The target is a bacterial 7-methyl-GTP pyrophosphatase.

Target sequence: MSGTGTNTGDAGTNPDTALANATVDPAPRLVVATTSPYRLELIARLGVPYVAVAHRCDEDAFKAHGTRPAELAMQLARKKAESVAADHPGAFVLGSDQVCVFGEEILSKPGTAARAEAQLARLQGTTHELVTAVALRHPDGQVRERLSVHPMTMRALSAAAIARYVAADQPLDCAGSYKVEGRGITLFERIGGDDFTGIIGLPLIALTDLLGDAGFEVP

Starting minibinder sequence: RRIEVPGGLPPRQQIAHLRAFLAAGDASREQIELALLNVRLHMKFPPLDAEERAELEEIEREFERALA

Computed backbone of the complex, before any changes:
Amino acid sequence: MSGTGTNTGDAGTNPDTALANATVDPAPRLVVATTSPYRLELIARLGVPYVAVAHRCDEDAFKAHGTRPAELAMQLARKKAESVAADHPGAFVLGSDQVCVFGEEILSKPGTAARAEAQLARLQGTTHELVTAVALRHPDGQVRERLSVHPMTMRALSAAAIARYVAADQPLDCAGSYKVEGRGITLFERIGGDDFTGIIGLPLIALTDLLGDAGFEVP
Amino acid sequence: RRIEVPGGLPPRQQIAHLRAFLAAGDASREQIELALLNVRLHMKFPPLDAEERAELEEIEREFERALA
Repeated sequence: MSGTGTNTGDAGTNPDTALANATVDPAPRLVVATTSPYRLELIARLGVPYVAVAHRCDEDAFKAHGTRPAELAMQLARKKAESVAADHPGAFVLGSDQVCVFGEEILSKPGTAARAEAQLARLQGTTHELVTAVALRHPDGQVRERLSVHPMTMRALSAAAIARYVAADQPLDCAGSYKVEGRGITLFERIGGDDFTGIIGLPLIALTDLLGDAGFEVP
Repeated sequence: RRIEVPGGLPPRQQIAHLRAFLAAGDASREQIELALLNVRLHMKFPPLDAEERAELEEIEREFERALA
């Protein structure tokens, strides 16, 4: 029955010609102001055409001013998008930032195994927060922002358990000294918030809302 | 100077971009690493026909050689 396999029921144009005709009205364009492999993997799940570029935001200058953590994450997300927007007129520009908050302190990346172990020794048996911001800058300069907050309750951990974890995952470039997508999930008693992708680095549920409201086809 | 990494395109458009990037021949190691990631993500998420997959696999090998 189905062996004929003919697709003669379409409009009679080949795919290349149909695409050219269908693009008379331009689709919205997305620029993503990050080259982080983890964030690129997340955005790829949405199936939206994009161009990823490195941002030009000086993040250290903003952290030095003592801004409240959620406010800082939002400002950095916006500044990253703004840092590249002039190079991409007519595009929507996505910026994102994440801070790891312990009490009133924003934690830095540990950089070494010894510092990672020391940082985990401070966090074990307590709750800290991951705060992830996204900002979608529209072509007219208007910015829509969302914040994703994740209480992170860590198990009580011995120094030996901490050392084993750091050796296994090498979380030296991660503020908080863990990678939940690796073995880091085993450090936690409870993880809060609505969207696990925000913990990884880009809250895809919120981003879907922002892109849909902007006129992107998602899904 | 600026690294641009297109993604989420229909497979044939993405392949054309990656081939043009490869043909330019002046990419830094960091740029090649990002392009290789882009090839692998595109092989993972969108559905591909056999010809598209074969082309991306060839491009992947060329980027891997460039990093060697």

All structures and effects on binding described here come from computation, and none has been measured.

Round 1 tries Leu34Glu/Leu37His in the binder's second helix: a worse binder than the starting design, by prediction. The original leucines rest against target Thr35 and Pro37, respectively, and the variant cannot be placed reliably on the target. Polar side chains probably suit this patch less well than leucine does, though either mutation could be responsible. The starting design stays.

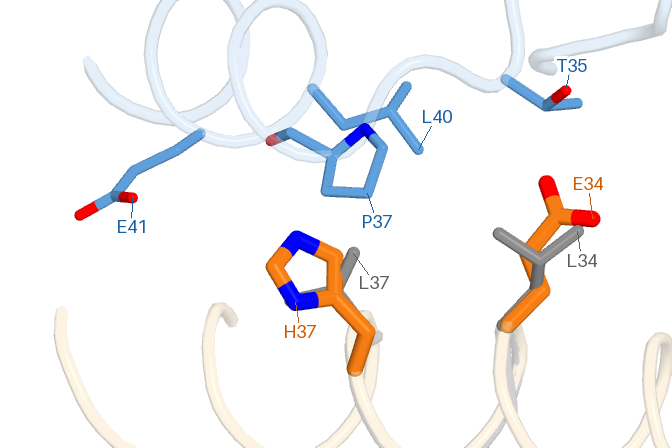
Leu34Glu/Leu37His is overlaid on the earlier pose near target Thr35, Pro37, Leu40 and Glu41, with old side chains gray, new ones orange and target residues blue. In every panel, a dashed line is a polar contact in that particular model; a bond that most other predictions lack is treated as absent in the text.

In round 2, I read Arg2Asn/Pro6Ala as making little difference to predicted binding. In the binder's N-terminal loop, Asn2 gives up the arginine's salt bridge to target Asp87, while Ala6, like the proline, only grazes target Tyr50 and Val51. Binder Leu9 gains packing against target Pro49. Either the salt bridge is worth little or the changes offset each other, and neither mutation is kept.

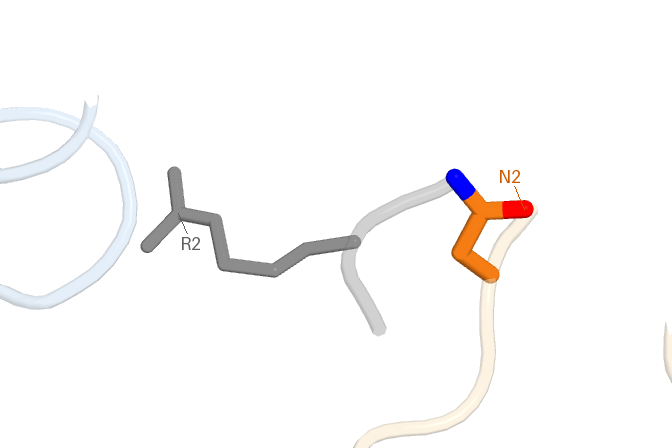
Arg2Asn is shown with the old binder overlaid on the new pose and no target residue close enough to draw.

When round 3 introduces Pro6Trp/Gly8Tyr into the starting design, modelled binding declines. Both original loop residues lie lightly along the target stretch from Gly47 to Val51, and with two large rings in their place, no dependable pose emerges. Crowding is a plausible cause, as is the loss of glycine's backbone freedom. The pair is dropped.

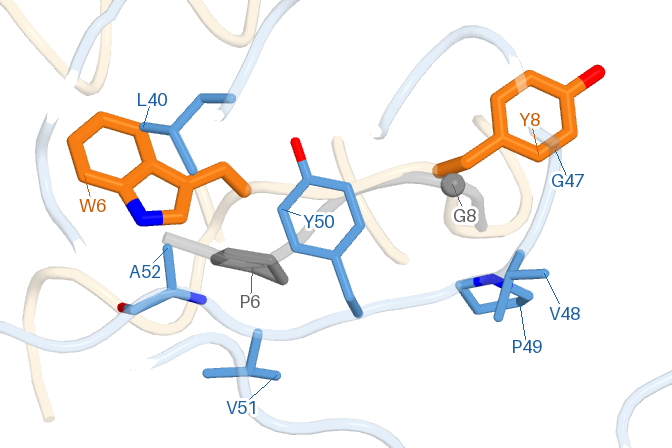
Pro6Trp/Gly8Tyr is shown with target Leu40, Gly47, Val48, Pro49, Tyr50, Val51 and Ala52.

From what the model says in round 4, Val5Tyr/Leu37Tyr likely diminishes binding. Binder Val5 makes a backbone hydrogen bond with Ala52 in a target strand, and binder Leu37 sits against target Pro37. With tyrosines at both positions, the binder's placement becomes uncertain. The rings may be too bulky for one site or both, and the starting design stands.

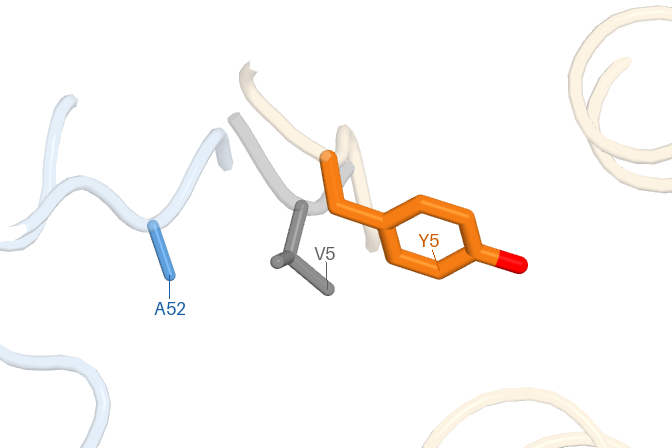
Val5Tyr is overlaid on the earlier pose beside target Ala52.

In round 5, Arg2Ala/Val5Ala, compared with the starting design, is predicted to reduce affinity and is set aside. Ala2 cannot form the salt bridge to target Asp87, and the variant finds no convincing pose. Ala5 could in principle keep the backbone bond to target Ala52, so any cost there may come from losing valine's preference for an extended backbone.

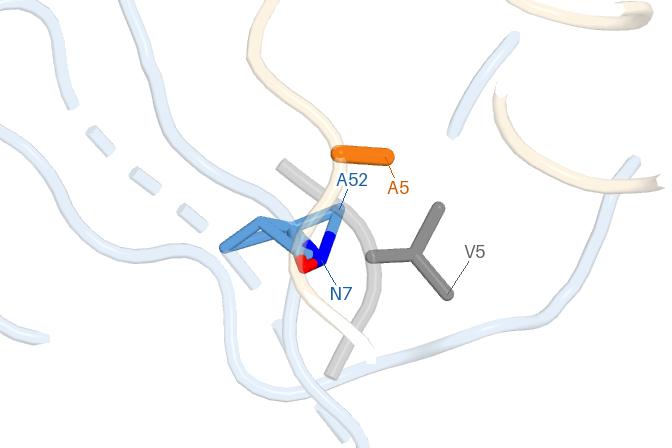
Val5Ala is shown with target Asn7 and Ala52.

Round 6 tries Leu9Trp/Leu18Gln: probably a neutral change for computed binding. In the binder's loop, Trp9 packs against target Pro49, which the leucine only brushes. Position 18, in the binder's first helix, has no lasting target contact with either side chain. The added packing brings no net benefit in this pair, so the starting design remains.

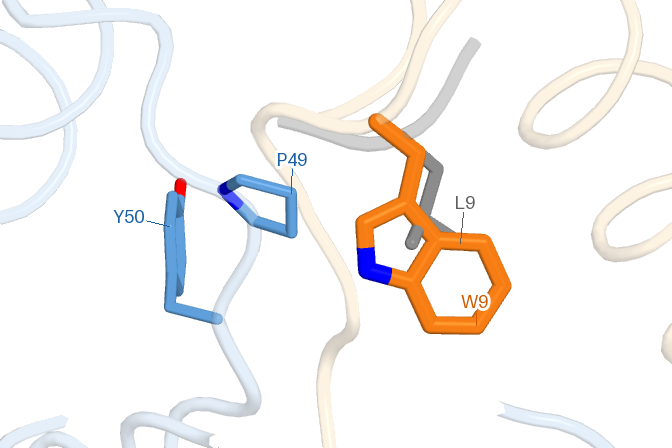
Leu9Trp is shown with target Pro49 and Tyr50.

As I see round 7, Leu41Trp/Phe45Val is a loss for predicted binding. Binder Leu41 fits against Leu40, Glu41 and Ala44 of a target helix, and binder Phe45 covers target Ala44 and Arg45. The variant has no reliable placement and is discarded. Tryptophan may overfill the first site, or valine may leave the second poorly covered.

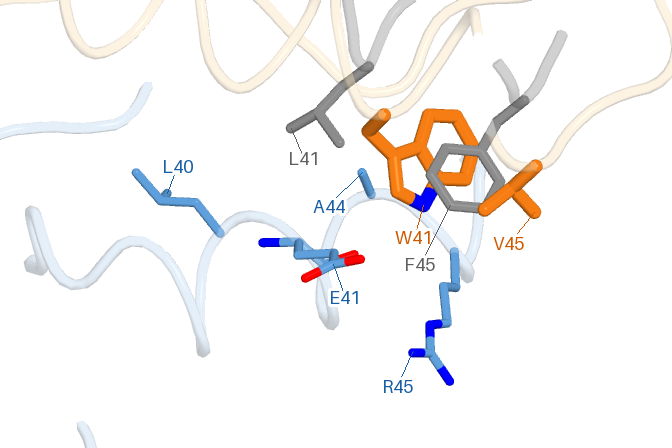
Leu41Trp/Phe45Val is shown with target Leu40, Glu41, Ala44 and Arg45.

When round 8 introduces Pro6Val alone, predicted binding improves greatly, and the variant becomes the best design so far. Val6 only skims target Tyr50 and Val51, as the proline does. Binder Leu9 gains packing on target Pro49, while binder Arg2 loses its salt bridge to target Asp87 and binder Glu4 leaves target Val53. These contacts do not explain so large a gain, especially as the Leu9 contact also appears in round 2. Valine may instead help the loop take an extended shape beside the target strand.

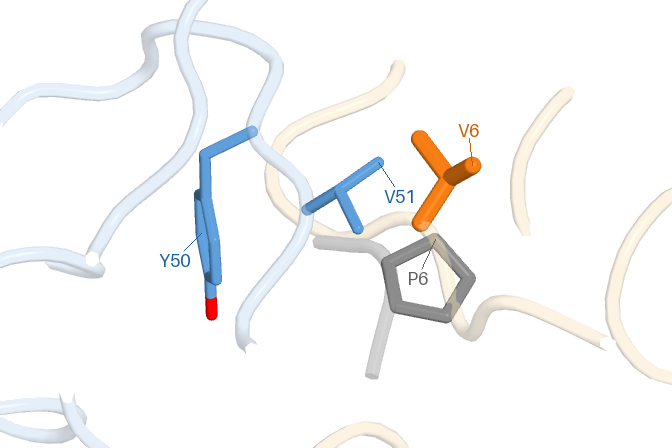
Pro6Val is shown with target Tyr50 and Val51.

According to the model in round 9, Val5Ile/Leu56Phe likely weakens binding relative to the Pro6Val design and is not kept. Ile5 makes a backbone bond to target Ala52, which Val5 now only brushes, and the lost contacts with target Asp87 and Val53 return. Position 56, in the binder's third helix, has no stable target contact before or after. The recovered contacts leave the decline unexplained.

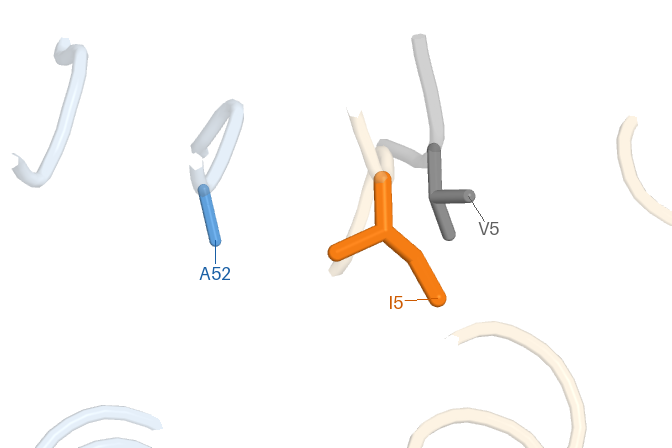
Val5Ile is shown with target Ala52.

In round 10, Gly8Thr/Leu9Phe, compared with the best design so far, is predicted to reduce affinity sharply. Binder Gly8 lies lightly against the target loop from Gly47 to Tyr50, with binder Leu9 on target Pro49, and the variant cannot be positioned with confidence. Since a large ring at position 9 is tolerated in round 6, the branched threonine is the likelier cause. Neither mutation is carried forward.

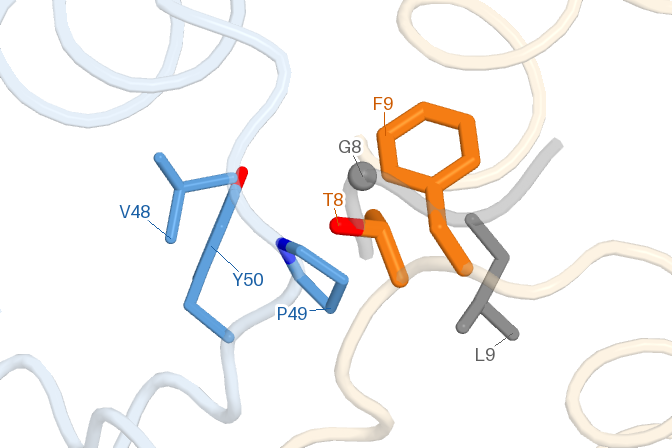
Gly8Thr/Leu9Phe is shown with target Val48, Pro49 and Tyr50.

Round 11 tries Asn38Val/Phe63Leu: a better binder by prediction, so both mutations are kept. In the binder's second helix, Val38 has the same marginal contact with target Tyr50 as the asparagine. Position 63, in its third helix, has no persistent target contact either way. The contacts offer no explanation, though a more hydrophobic helix face or better packing within the binder could contribute.

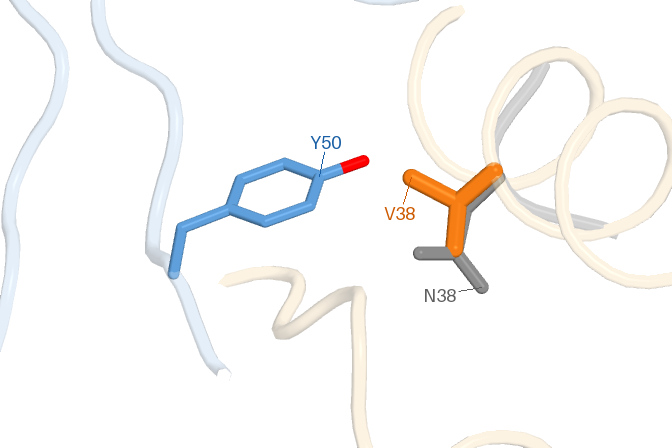
Asn38Val is shown beside target Tyr50, with the old binder overlaid on the new pose.

My reading of round 12 is that Gly7Leu/Phe45Asp is a large loss for modelled binding. Binder Gly7 makes a backbone hydrogen bond to target Tyr50, and binder Phe45 lies across target Glu41, Ala44 and Arg45. The variant has no trustworthy pose and is dropped. Leucine may distort the loop at that bond, while aspartate removes the ring and could repel target Glu41.

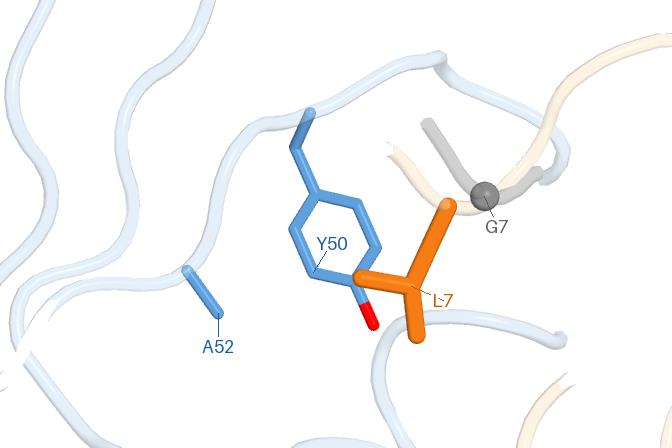
Gly7Leu is shown with target Tyr50 and Ala52.

When round 13 brings Leu37Phe/Phe45Tyr into the best design so far, predicted binding falls steeply, and the pair is rejected. Phe37 touches target Pro37 and Leu40, as the leucine does. Tyr45 adds a hydrogen bond to target Glu41 but loses packing on target Ala44. Binder Leu41 also comes off target Leu40, and binder Glu4 loses a hydrogen bond to target His88. Extra bulk may keep the helix from seating closely.

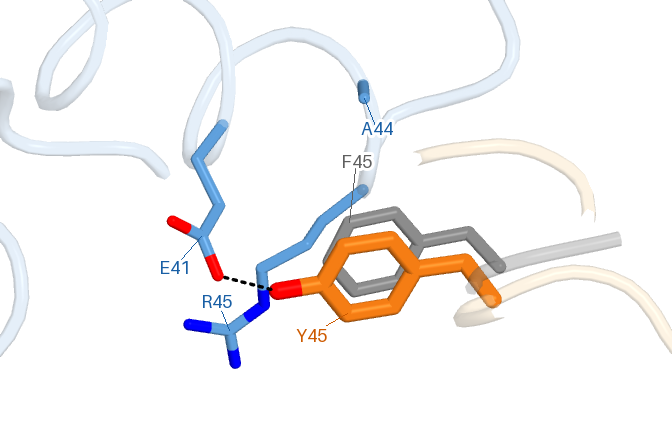
Phe45Tyr is shown with target Glu41, Ala44 and Arg45.

Going by the model in round 14, Val6Leu likely diminishes binding by a wide margin, so Val6 stays. Where valine makes only glancing contact, leucine packs against target Leu19 and Val51, and other binder residues gain contacts with target Asp87, Ala52 and Thr35. None of this accounts for the loss. As in round 8, the backbone shape favored by a β-branched residue may matter more than side-chain reach.

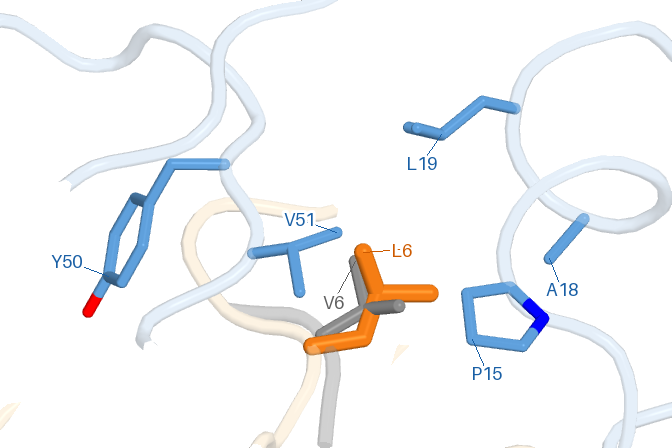
Val6Leu is shown with target Pro15, Ala18, Leu19, Tyr50 and Val51.

In round 15, Glu4Tyr/Phe45Tyr, compared with the best design so far, is predicted to enhance affinity, and both mutations are adopted. Tyr4 gives up the glutamate's hydrogen bond to target His88 but extends its packing from target Val51 to Leu19 and Val53, nonpolar residues that should suit a ring. Tyr45 hydrogen-bonds to target Glu41 while covering target Ala44 and Arg45. The pose shifts, restoring binder Arg2's salt bridge and taking binder Leu34 off target Ala52. Neither mutation can be credited alone, but Tyr45's presence here points to Leu37Phe as the likelier problem in round 13.

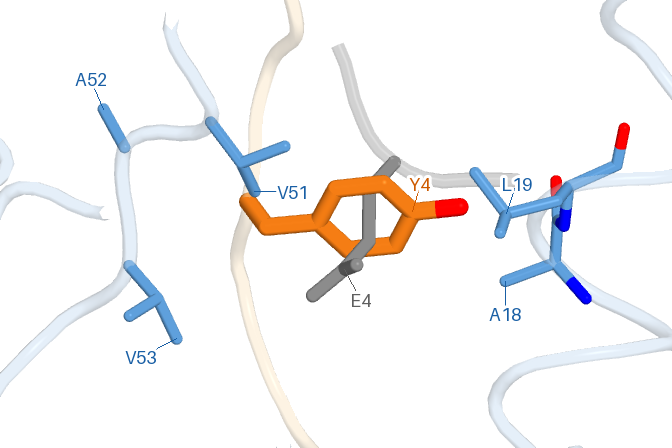
Glu4Tyr is shown with target Ala18, Leu19, Val51, Ala52 and Val53, with the old binder overlaid on the new pose.

Round 16 tries Gly8Phe/Ala24Leu: a weaker binder in the model, and not retained. Unlike the lightly touching glycine, Phe8 packs against target Ala44 and Tyr50 and bonds to the latter's backbone. Leu24, in the binder's first helix, just reaches target Thr13 and Thr17. As the pose shifts, binder Tyr4 gains target Pro28 and His88, but binder Ile3 loses a backbone bond to target Ala54. Making room for the ring may disturb the loop's alignment.

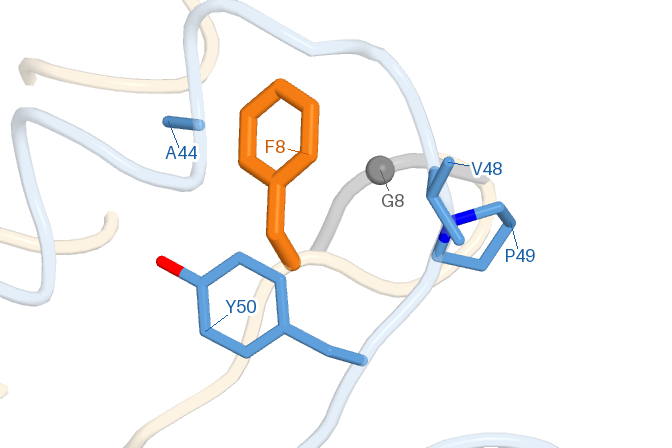
Gly8Phe is shown with target Ala44, Val48, Pro49 and Tyr50.

In round 17, I take Leu18Phe/Pro47Ala to be a gain for predicted binding, and both mutations carry forward. Neither position, one in the binder's first helix and one in the loop after its second, holds a target contact before or after. The pose shifts so that binder Tyr4, Val6 and Leu34 pack against target His88, Val24 and Ala52, respectively, while binder Arg2 and Ile3 lose contacts with target Val53 and Ala54. The benefit is presumably indirect, through the binder's own shape.

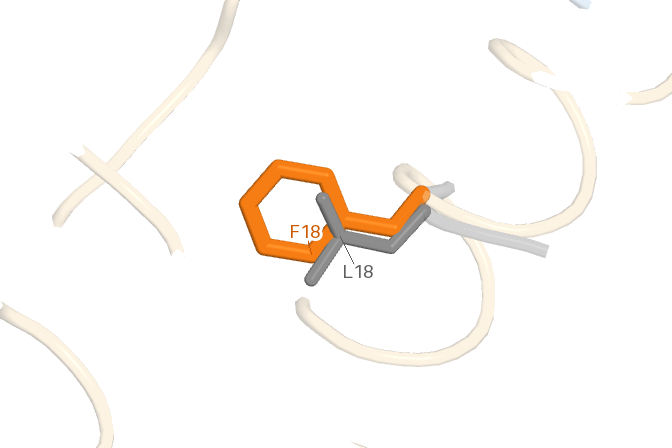
Leu18Phe is shown with no target residue near enough to draw.

When round 18 introduces Gly8Asp into the best design so far, computed binding declines severely, and the glycine stays. Asp8 turns a light touch into hydrogen bonds with the backbone of target Gly47 and Val48, and packs against both and target Tyr50. However, the pose shifts: binder Val6 leaves target Val24, binder Leu41 leaves target Ala44, and binder Tyr45 loses its hydrogen bond to target Glu41. A side chain here seems to gain local contacts at the expense of the wider fit.

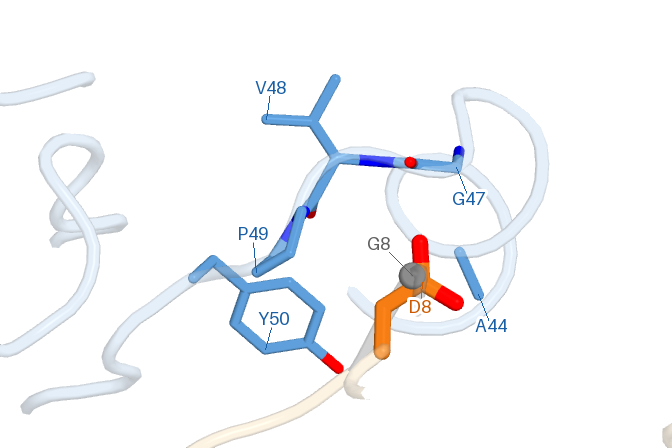
Gly8Asp is shown with target Ala44, Gly47, Val48, Pro49 and Tyr50.

The best design overall comes from round 17 and carries Glu4Tyr/Pro6Val/Leu18Phe/Asn38Val/Phe45Tyr/Pro47Ala/Phe63Leu. It is predicted to bind far better than the starting design, and its interface is modelled with confidence.

Final sequence: RRIYVVGGLPPRQQIAHFRAFLAAGDASREQIELALLVVRLHMKYPALDAEERAELEEIERELERALA

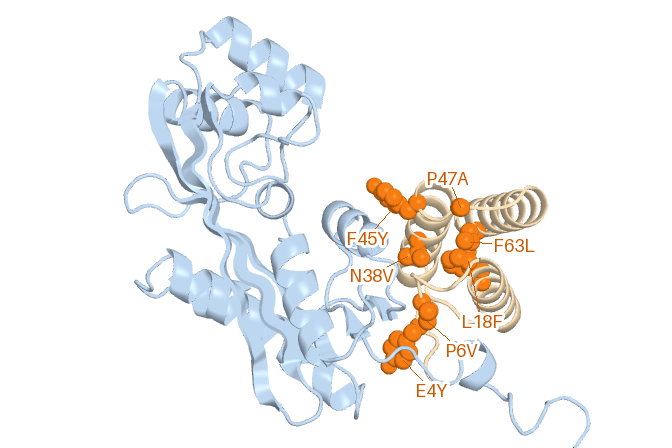
The whole final complex is shown with the target pale blue, the binder pale orange and the side chains that differ from the start as orange spheres.

The predictions favor a binder that lays an extended loop along target Tyr50 to Val53. Binder Val5 and Gly7 supply backbone hydrogen bonds to target Ala52 and Tyr50, an aromatic Tyr4 covers target Val51, Val53 and His88, and binder Val6, Leu9 and His17 gather around target Val24. Single mutations give the clearest guidance: valine is strongly preferred to proline or leucine at binder position 6, and glycine to aspartate at position 8. Every variant that replaces binder Gly7 or Gly8 fares worse.

On the binder's second helix, the predictions favor leucines at positions 34, 37 and 41, covering the target surface from Thr35 to Ala44. Binder Lys44 forms a salt bridge with target Glu41, and a phenylalanine or tyrosine at binder position 45 lies over target Ala44 and Arg45. Paired mutations suggest avoiding a negative charge at binder position 34, rings at 37 or 41, and small or acidic residues at 45. Extra local contacts are a poor guide on their own, and the predictions appear to favor side chains that let the loop and helix sit on the target together.